Mutating an antibody Fv against a HIT domain-containing protein

The target is a HIT domain-containing protein from Gammaproteobacteria: MSTFQLAPELVRDCIELTDWPLCKLLLLNDSQYPWFILVPRVSGMREIIDLSAEQQQLFWQESAQLSHLIKAVFNPHKLNVAALGNMVPQLHVHHIARFEHDAAWPKPVWGLLPPIPYSDQQIAEIKQALDI

The starting Fv, numbered sequentially along each chain: VH: QVQLVQSGAEVKKPGASVKVSCKASGYTFLDHNMHWVRQAPGQGLEWVGWIKLYRGRAFYAQKFRGRVTMTRDTSISTAYMELSRLRSDDTAVYYCARMIIFGRGQRGGDAPWGRGTLVTVSS VL: QAVLTQPPSVSGAPGQRVTISCTGSSSNPEAFGSVHWYQQLPGTAPKLLIYEKNPWSSGVPDRFSGSKSGTSASLAITGLQAEDEADYYCQSLDVSLREVVFGGGTQLTVL

A model of the two together, with the target as the first chain:
């Protein structure tokens, strides 16, 4: 097992926001949804259960922290929290703010619409709102 | 049902401090931020700052930095604003509020304001 | 610091359409975040009226709407009613200072 590296697809498609004790926090570059991703910075992890018990506890603490921040900032109708990984097998867990008016409602967001990138100002607003 | 209940009016002398409380009920306190806004008599609204209630981290408008402290007590769902070294031009109604300041949020929820706390600063 | 400028007062007769402007001091449209509108009735706290372009909730009549172009925004009220007499504030975010900014307020009088 070597040094942790973020999967190339996540580097390409996401904006890196910050590192928390376990996870790298990403924003998926699609301005249609407030779509965040936690990536545990542990080499070779594919599933949540591959993490140690201590790491799983820390992951859920960081997921809870992110979920509270998303709710406070974006005022969503619902959160969608999921780990898929069929195309990008590196463990990464989506946290998506959903709105009854969003472009995909009530469907899952994956594969539905082409992404619309954020502007630099939109990214700055999100960083300020999350205070990260 | 969703409410923000503020502490009562205060009369202070210049140089003193005041601490205003804001008790929240009817919603999950930690899922929201709390803003403080003031309004001097006959004047407009002026933002003082906000506190992220989950982490207790506050951000203050530049005008108030160094004189204001915002805190919360999660066990009683209460936010506080303390303003020190009071001057006569700090006389205002001070509101706590859940504000939705970013776009793309869900409409139709609650965006409550407290009724305000009059702070009068006079010699 | 960024400033949001509103006319001090606006008036209209019942049934008419009125608009209230909100203009940013910067020519750069990215200097400000989203724009929202508050209504303050005499002796009461402000109430969120318009979230971006639309009524915040079903308690806000559809005759209220918002628009934004560049650094300018407008509140439109159609079918003006006596109960609309209030102070109106626009609110945005100064992105560079990371501060919430209110306009100076507009007193609406219904004639």

All structures and outcomes here are computed predictions, and none has been confirmed by experiment.

If you make heavy Y54D, heavy R104P and light L93S in the starting Fv, predicted binding goes down sharply. Beforehand, heavy Y54 rests against target Q65 and H68, heavy R104 hydrogen-bonds to the backbone of target S31, and light L93 touches target Q128. Shorter side chains may give up these contacts, but the variant has no reliable placement to confirm this. The starting design remains the current lead.

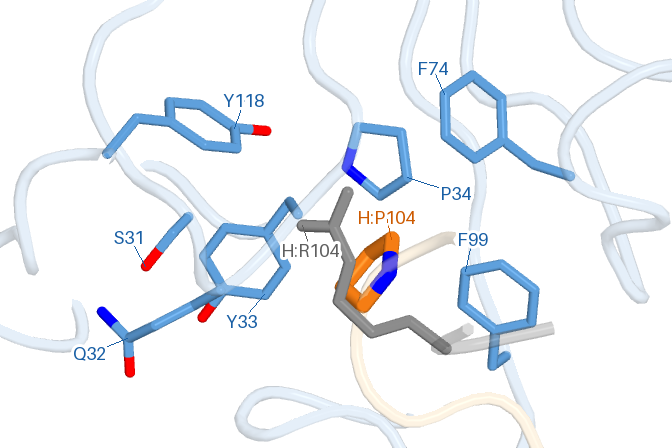
Heavy R104P is shown with the old side chain in gray, the new one in orange, and target residues including S31, F74 and Y118 in blue. In every panel, a dashed line is a polar contact in that particular model; the text follows the consensus of the predictions, so the two can differ.

With heavy D31N and light W56F, the binder is expected to hold the target about as firmly. The neutral asparagine loses the salt bridge to target K71 but still touches it, and keeps the hydrogen bonds to target H68 and A72. Light W56 only grazes target N75, so little is at stake there. Neither mutation is kept.

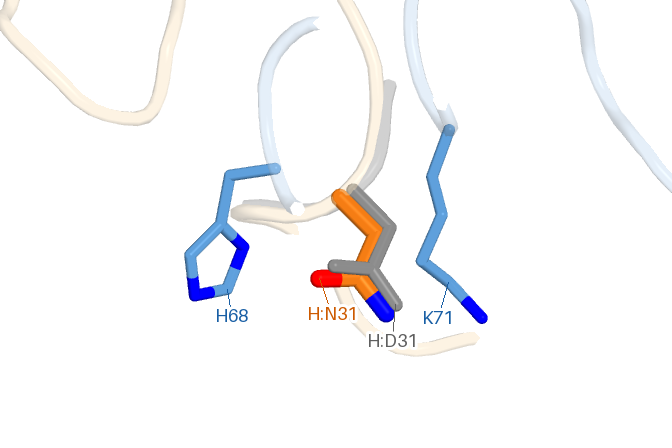
Heavy D31N is shown with target H68 and K71.

The model suggests that heavy K52T with light G33K leaves affinity lower than before. In the current lead, heavy K52 lies against target L69, while light G33 skims target Q121 and E125. Threonine shortens one side chain and lysine adds bulk where there was none, but the complex is too uncertain to show which matters. Both are dropped.

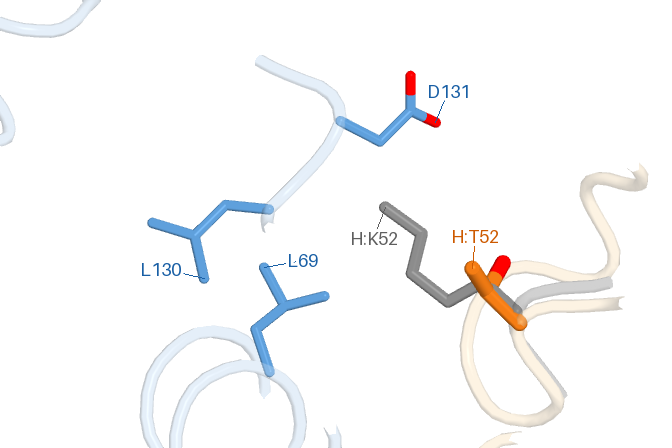
Heavy K52T is shown with target L69, L130 and D131.

The heavy K52L and heavy Q106K variant shows much poorer predicted binding. Heavy Q106, in CDR-H3, nestles among target loop residues P76 and F99 and strand residue H77, and hydrogen-bonds to target N75 and E100. Lysine lacks its amide, and leucine removes the charge at heavy 52. Without a dependable structure the cause stays open, and the current lead stands.

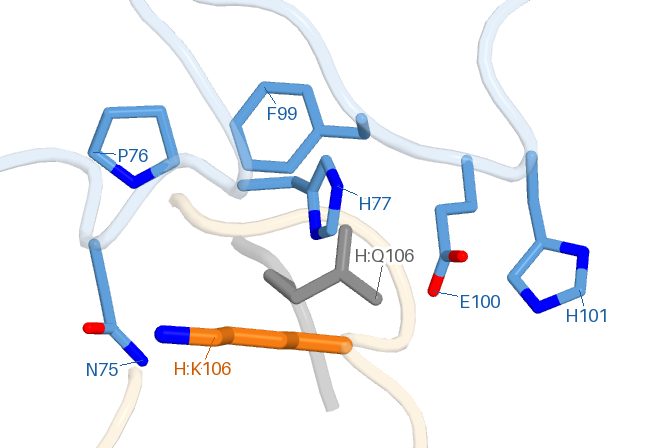
Heavy Q106K is shown with target N75, H77, F99 and E100.

Within the binder, the light R98D mutation greatly decreases computed affinity. This CDR-L3 arginine leans on target Q128 and forms a salt bridge with target D131. The variant cannot be placed with confidence, but an aspartate would put like charges near each other, so repulsion is a reasonable inference. The arginine stays.

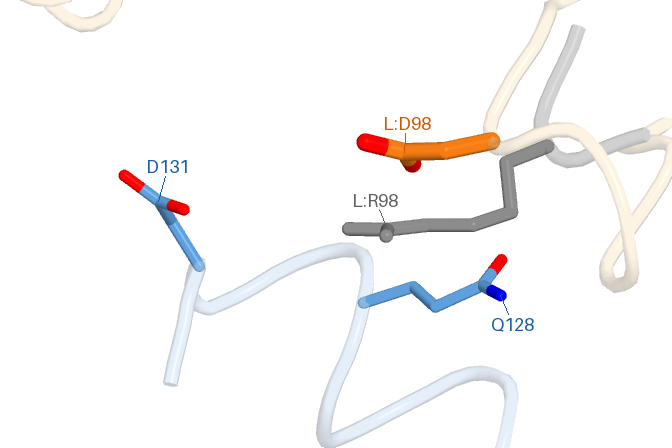
Light R98D is shown with target Q128 and D131.

With heavy Y54F, heavy Q106R and light R98D in place, modelled binding falls steeply. Again no trustworthy complex emerges. Because light R98D causes a large drop by itself, this trial says little about removing the hydroxyl at heavy 54 or lengthening heavy 106. The set is discarded.

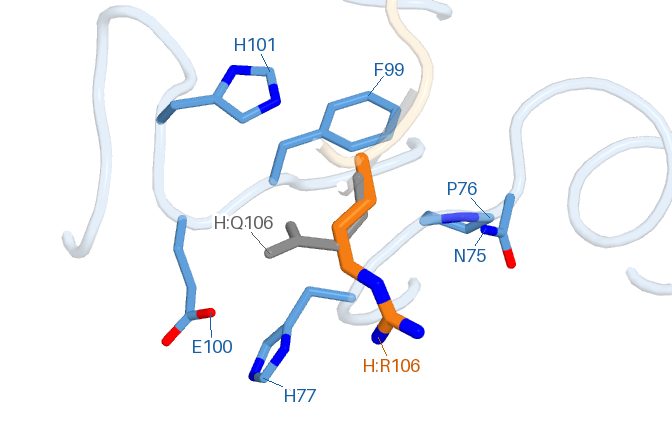
Heavy Q106R is shown with target N75, H77, F99 and E100.

If you make heavy Q106R alone, predicted binding goes up. Glutamine's hydrogen bonds to target E100 give way to arginine's bonds with the side chain and backbone of target N75. Packing against target F99 persists, and the residue's backbone now pairs with that of target F74. A long side chain rich in hydrogen-bond donors seems to suit this site, a benefit hidden in the previous trial. This variant becomes the current lead.

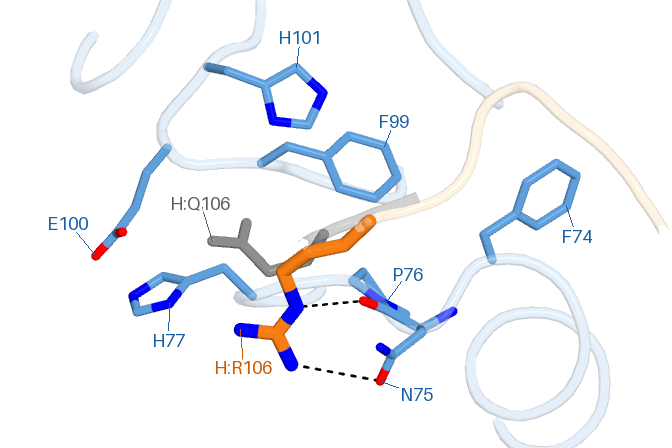
Heavy Q106R is shown with target F74, N75 and F99.

With heavy R106K and light V95I, the binder is predicted to hold the target less firmly. Lysine keeps the charge and still lies against target N75 and F99, but the hydrogen bonds to N75 disappear. Light I95 touches target A124 and E125 just as valine does. The lost bonds are the likelier cause, though the trial does not isolate them. Neither mutation is kept.

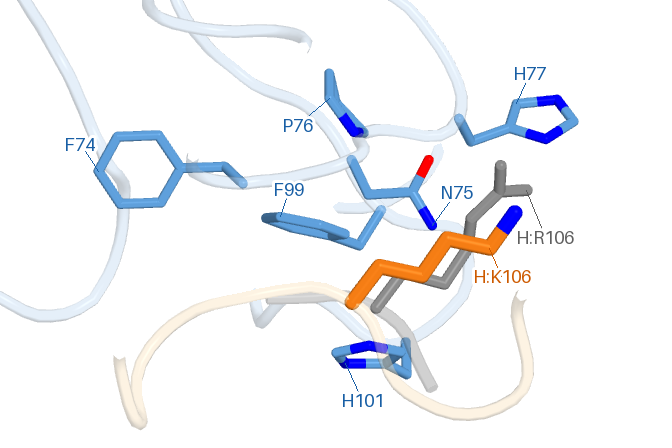
Heavy R106K is shown with target F74, N75 and F99.

The model suggests that combining heavy K52I, heavy R106K and light L93Y leaves affinity higher than before. Light Y93 retains leucine's packing against target E125 and Q128 and adds a hydrogen bond to Q128. In the current lead, heavy K52 forms a salt bridge with target D131. Isoleucine merely touches that residue, while heavy R55 takes up the charge pairing and heavy F59 joins the packing. Heavy K106 hardly reaches the target, so gains elsewhere may outweigh a loss there. All three mutations pass into the current lead.

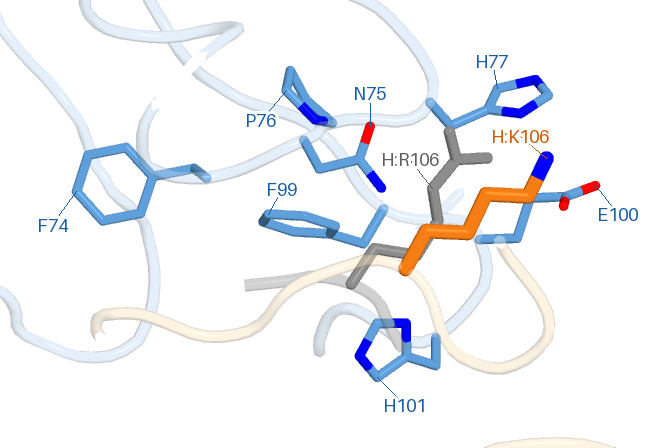
Heavy R106K is shown with target N75, H77, F99 and E100.

The heavy I52L and heavy R104Q variant shows poorer computed binding. Leucine meets target L69 instead of D131, which suggests that side-chain shape matters even between isomers. Heavy Q104 preserves the hydrogen bond to the target S31 backbone and trades contact with target F99 for F74. Either shift could be responsible, and the pair is set aside.

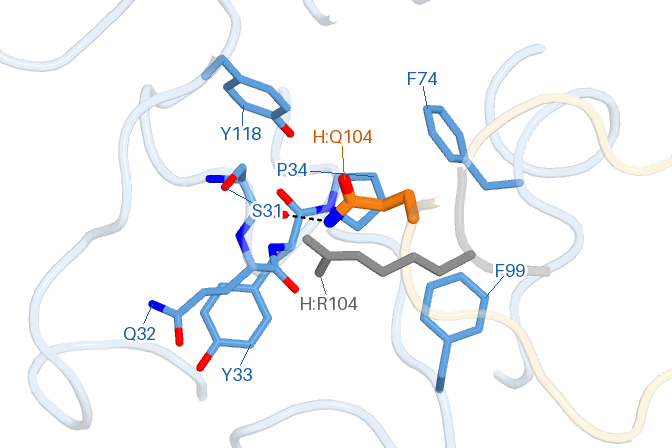
Heavy R104Q is shown with target S31, F74 and F99.

Within the binder, heavy D31Y and heavy Y54I together greatly decrease predicted affinity. Both original residues face one target helix: heavy D31 bonds with H68, K71 and A72, and heavy Y54 covers Q65 and H68. A bulky ring at heavy 31 or a missing ring at heavy 54 could spoil the fit, though there is no reliable structure to check. The current lead is unchanged.

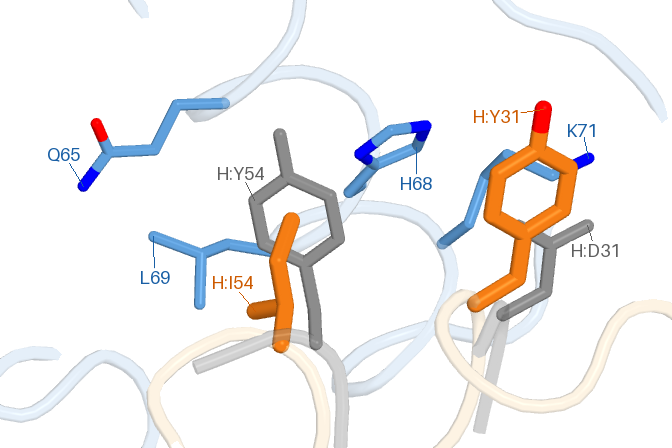
Heavy D31Y and heavy Y54I are shown with target Q65, H68, L69 and K71.

With heavy F102L and light F32E in place, modelled binding rises. Heavy L102 keeps phenylalanine's contacts with target V73, E125 and A129 and also reaches I126, perhaps because a branched side chain fits this largely nonpolar patch more closely than a flat ring. Light F32 only brushes target Q121, whereas glutamate settles against the polar target residues S119 and Q122. The credit cannot be divided, and both mutations join the current lead.

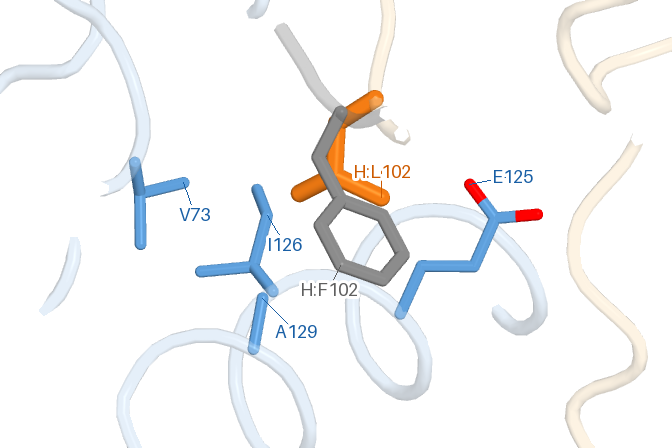
Heavy F102L is shown with target V73, E125, I126 and A129.

If you make heavy R55S, light E30G and light R98K, expected binding goes down a long way. In the current lead, both arginines form salt bridges with target D131, and light E30 touches target Q121. Serine cannot supply the charge, and glycine has no side chain to pack. These are only possible causes, since the variant's position on the target is unresolved. None is carried forward.

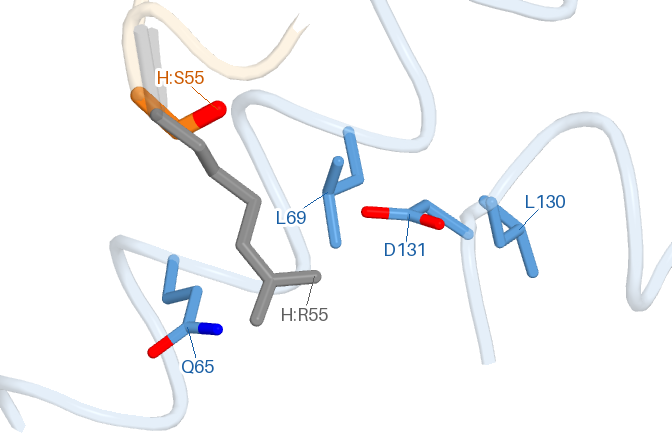
Heavy R55S is shown with target Q65, L69, L130 and D131.

With heavy R55K and light R98S, the modelled binder holds the target about as firmly. Heavy K55 maintains the salt bridge and hydrogen bond to target D131. Light S98 loses its own salt bridge but hydrogen-bonds to target Q128. A positive charge at light 98 therefore appears dispensable, at least while the heavy chain still pairs with target D131. The current lead stays.

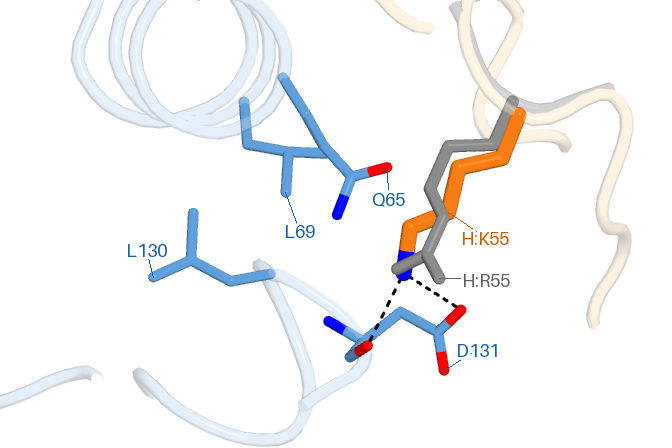
Heavy R55K is shown with target L69 and D131.

The model suggests that heavy R104Q with heavy K106R leaves affinity higher than before. Heavy Q104 still bonds to the target S31 backbone, but now tucks against target P34, F74 and Y118 and hydrogen-bonds to Y118. Heavy R106 keeps lysine's contacts and adds packing and a hydrogen bond with target H77. Both enter the current lead. Heavy R104Q fares worse in the earlier trial with heavy I52L, so a mutation should not be judged from one combination.

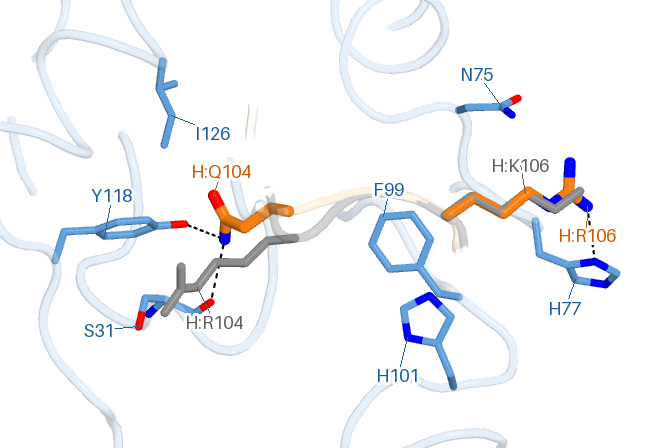
Heavy R104Q and heavy K106R are shown with target S31, N75, H77, F99 and Y118.

Built on this current lead, the light R98D variant shows poorer predicted binding. Arginine's salt bridge to target D131 and hydrogen bond to the Q128 backbone vanish, leaving aspartate scarcely in contact. Light Y93 and V95 also lose their hydrogen bonds to target Q128. Since serine is tolerated alongside heavy R55K, the negative charge itself is the probable problem. The mutation is rejected.

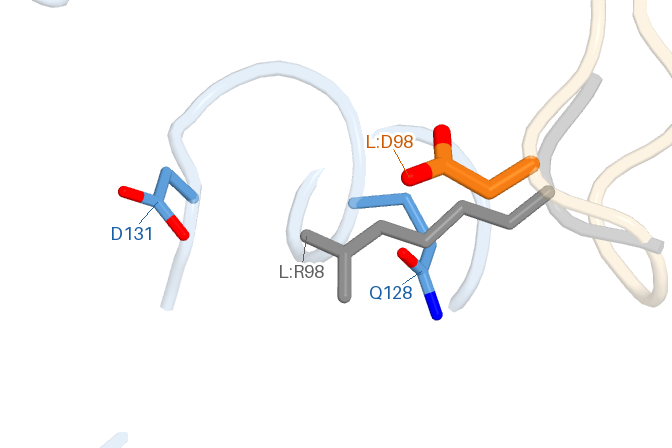
Light R98D is shown with target Q128 and D131.

The best design overall carries heavy K52I, F102L, R104Q and Q106R with light F32E and L93Y, and is predicted to bind far better than the start.

Its sequence is: VH: QVQLVQSGAEVKKPGASVKVSCKASGYTFLDHNMHWVRQAPGQGLEWVGWIILYRGRAFYAQKFRGRVTMTRDTSISTAYMELSRLRSDDTAVYYCARMIILGQGRRGGDAPWGRGTLVTVSS VL: QAVLTQPPSVSGAPGQRVTISCTGSSSNPEAEGSVHWYQQLPGTAPKLLIYEKNPWSSGVPDRFSGSKSGTSASLAITGLQAEDEADYYCQSYDVSLREVVFGGGTQLTVL

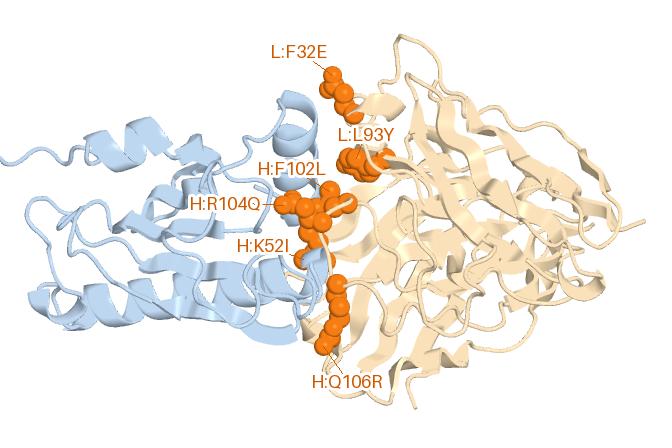
The whole final complex is shown with the target in pale blue, the binder in pale orange, and side chains that differ from the start as orange spheres.

Against this target, the predictions favor a CDR-H3 that combines nonpolar packing with hydrogen bonding: leucine at heavy 102 against target V73, F74, I126 and A129, glutamine at heavy 104 between target S31 and Y118, and arginine at heavy 106 beside target N75, H77 and F99. Only the arginine's benefit is shown in isolation.

They also favor positive side chains at heavy 55 and 57 around target D131, with isoleucine at heavy 52 packed alongside. Target Q128 is well served by tyrosine at light 93 and a hydrogen-bond donor at light 98, while glutamate at light 32 sits by target Q121. Along the target helix from Q65 to A72, the favored designs keep a small polar residue at heavy 31 and an aromatic ring at heavy 54.

The clearest thing to avoid is aspartate at light 98, near the acidic target D131. Bulk at heavy 31, loss of the ring at heavy 54, loss of charge at heavy 55 and proline at heavy 104 also warrant caution, though each is seen only in combination with other mutations.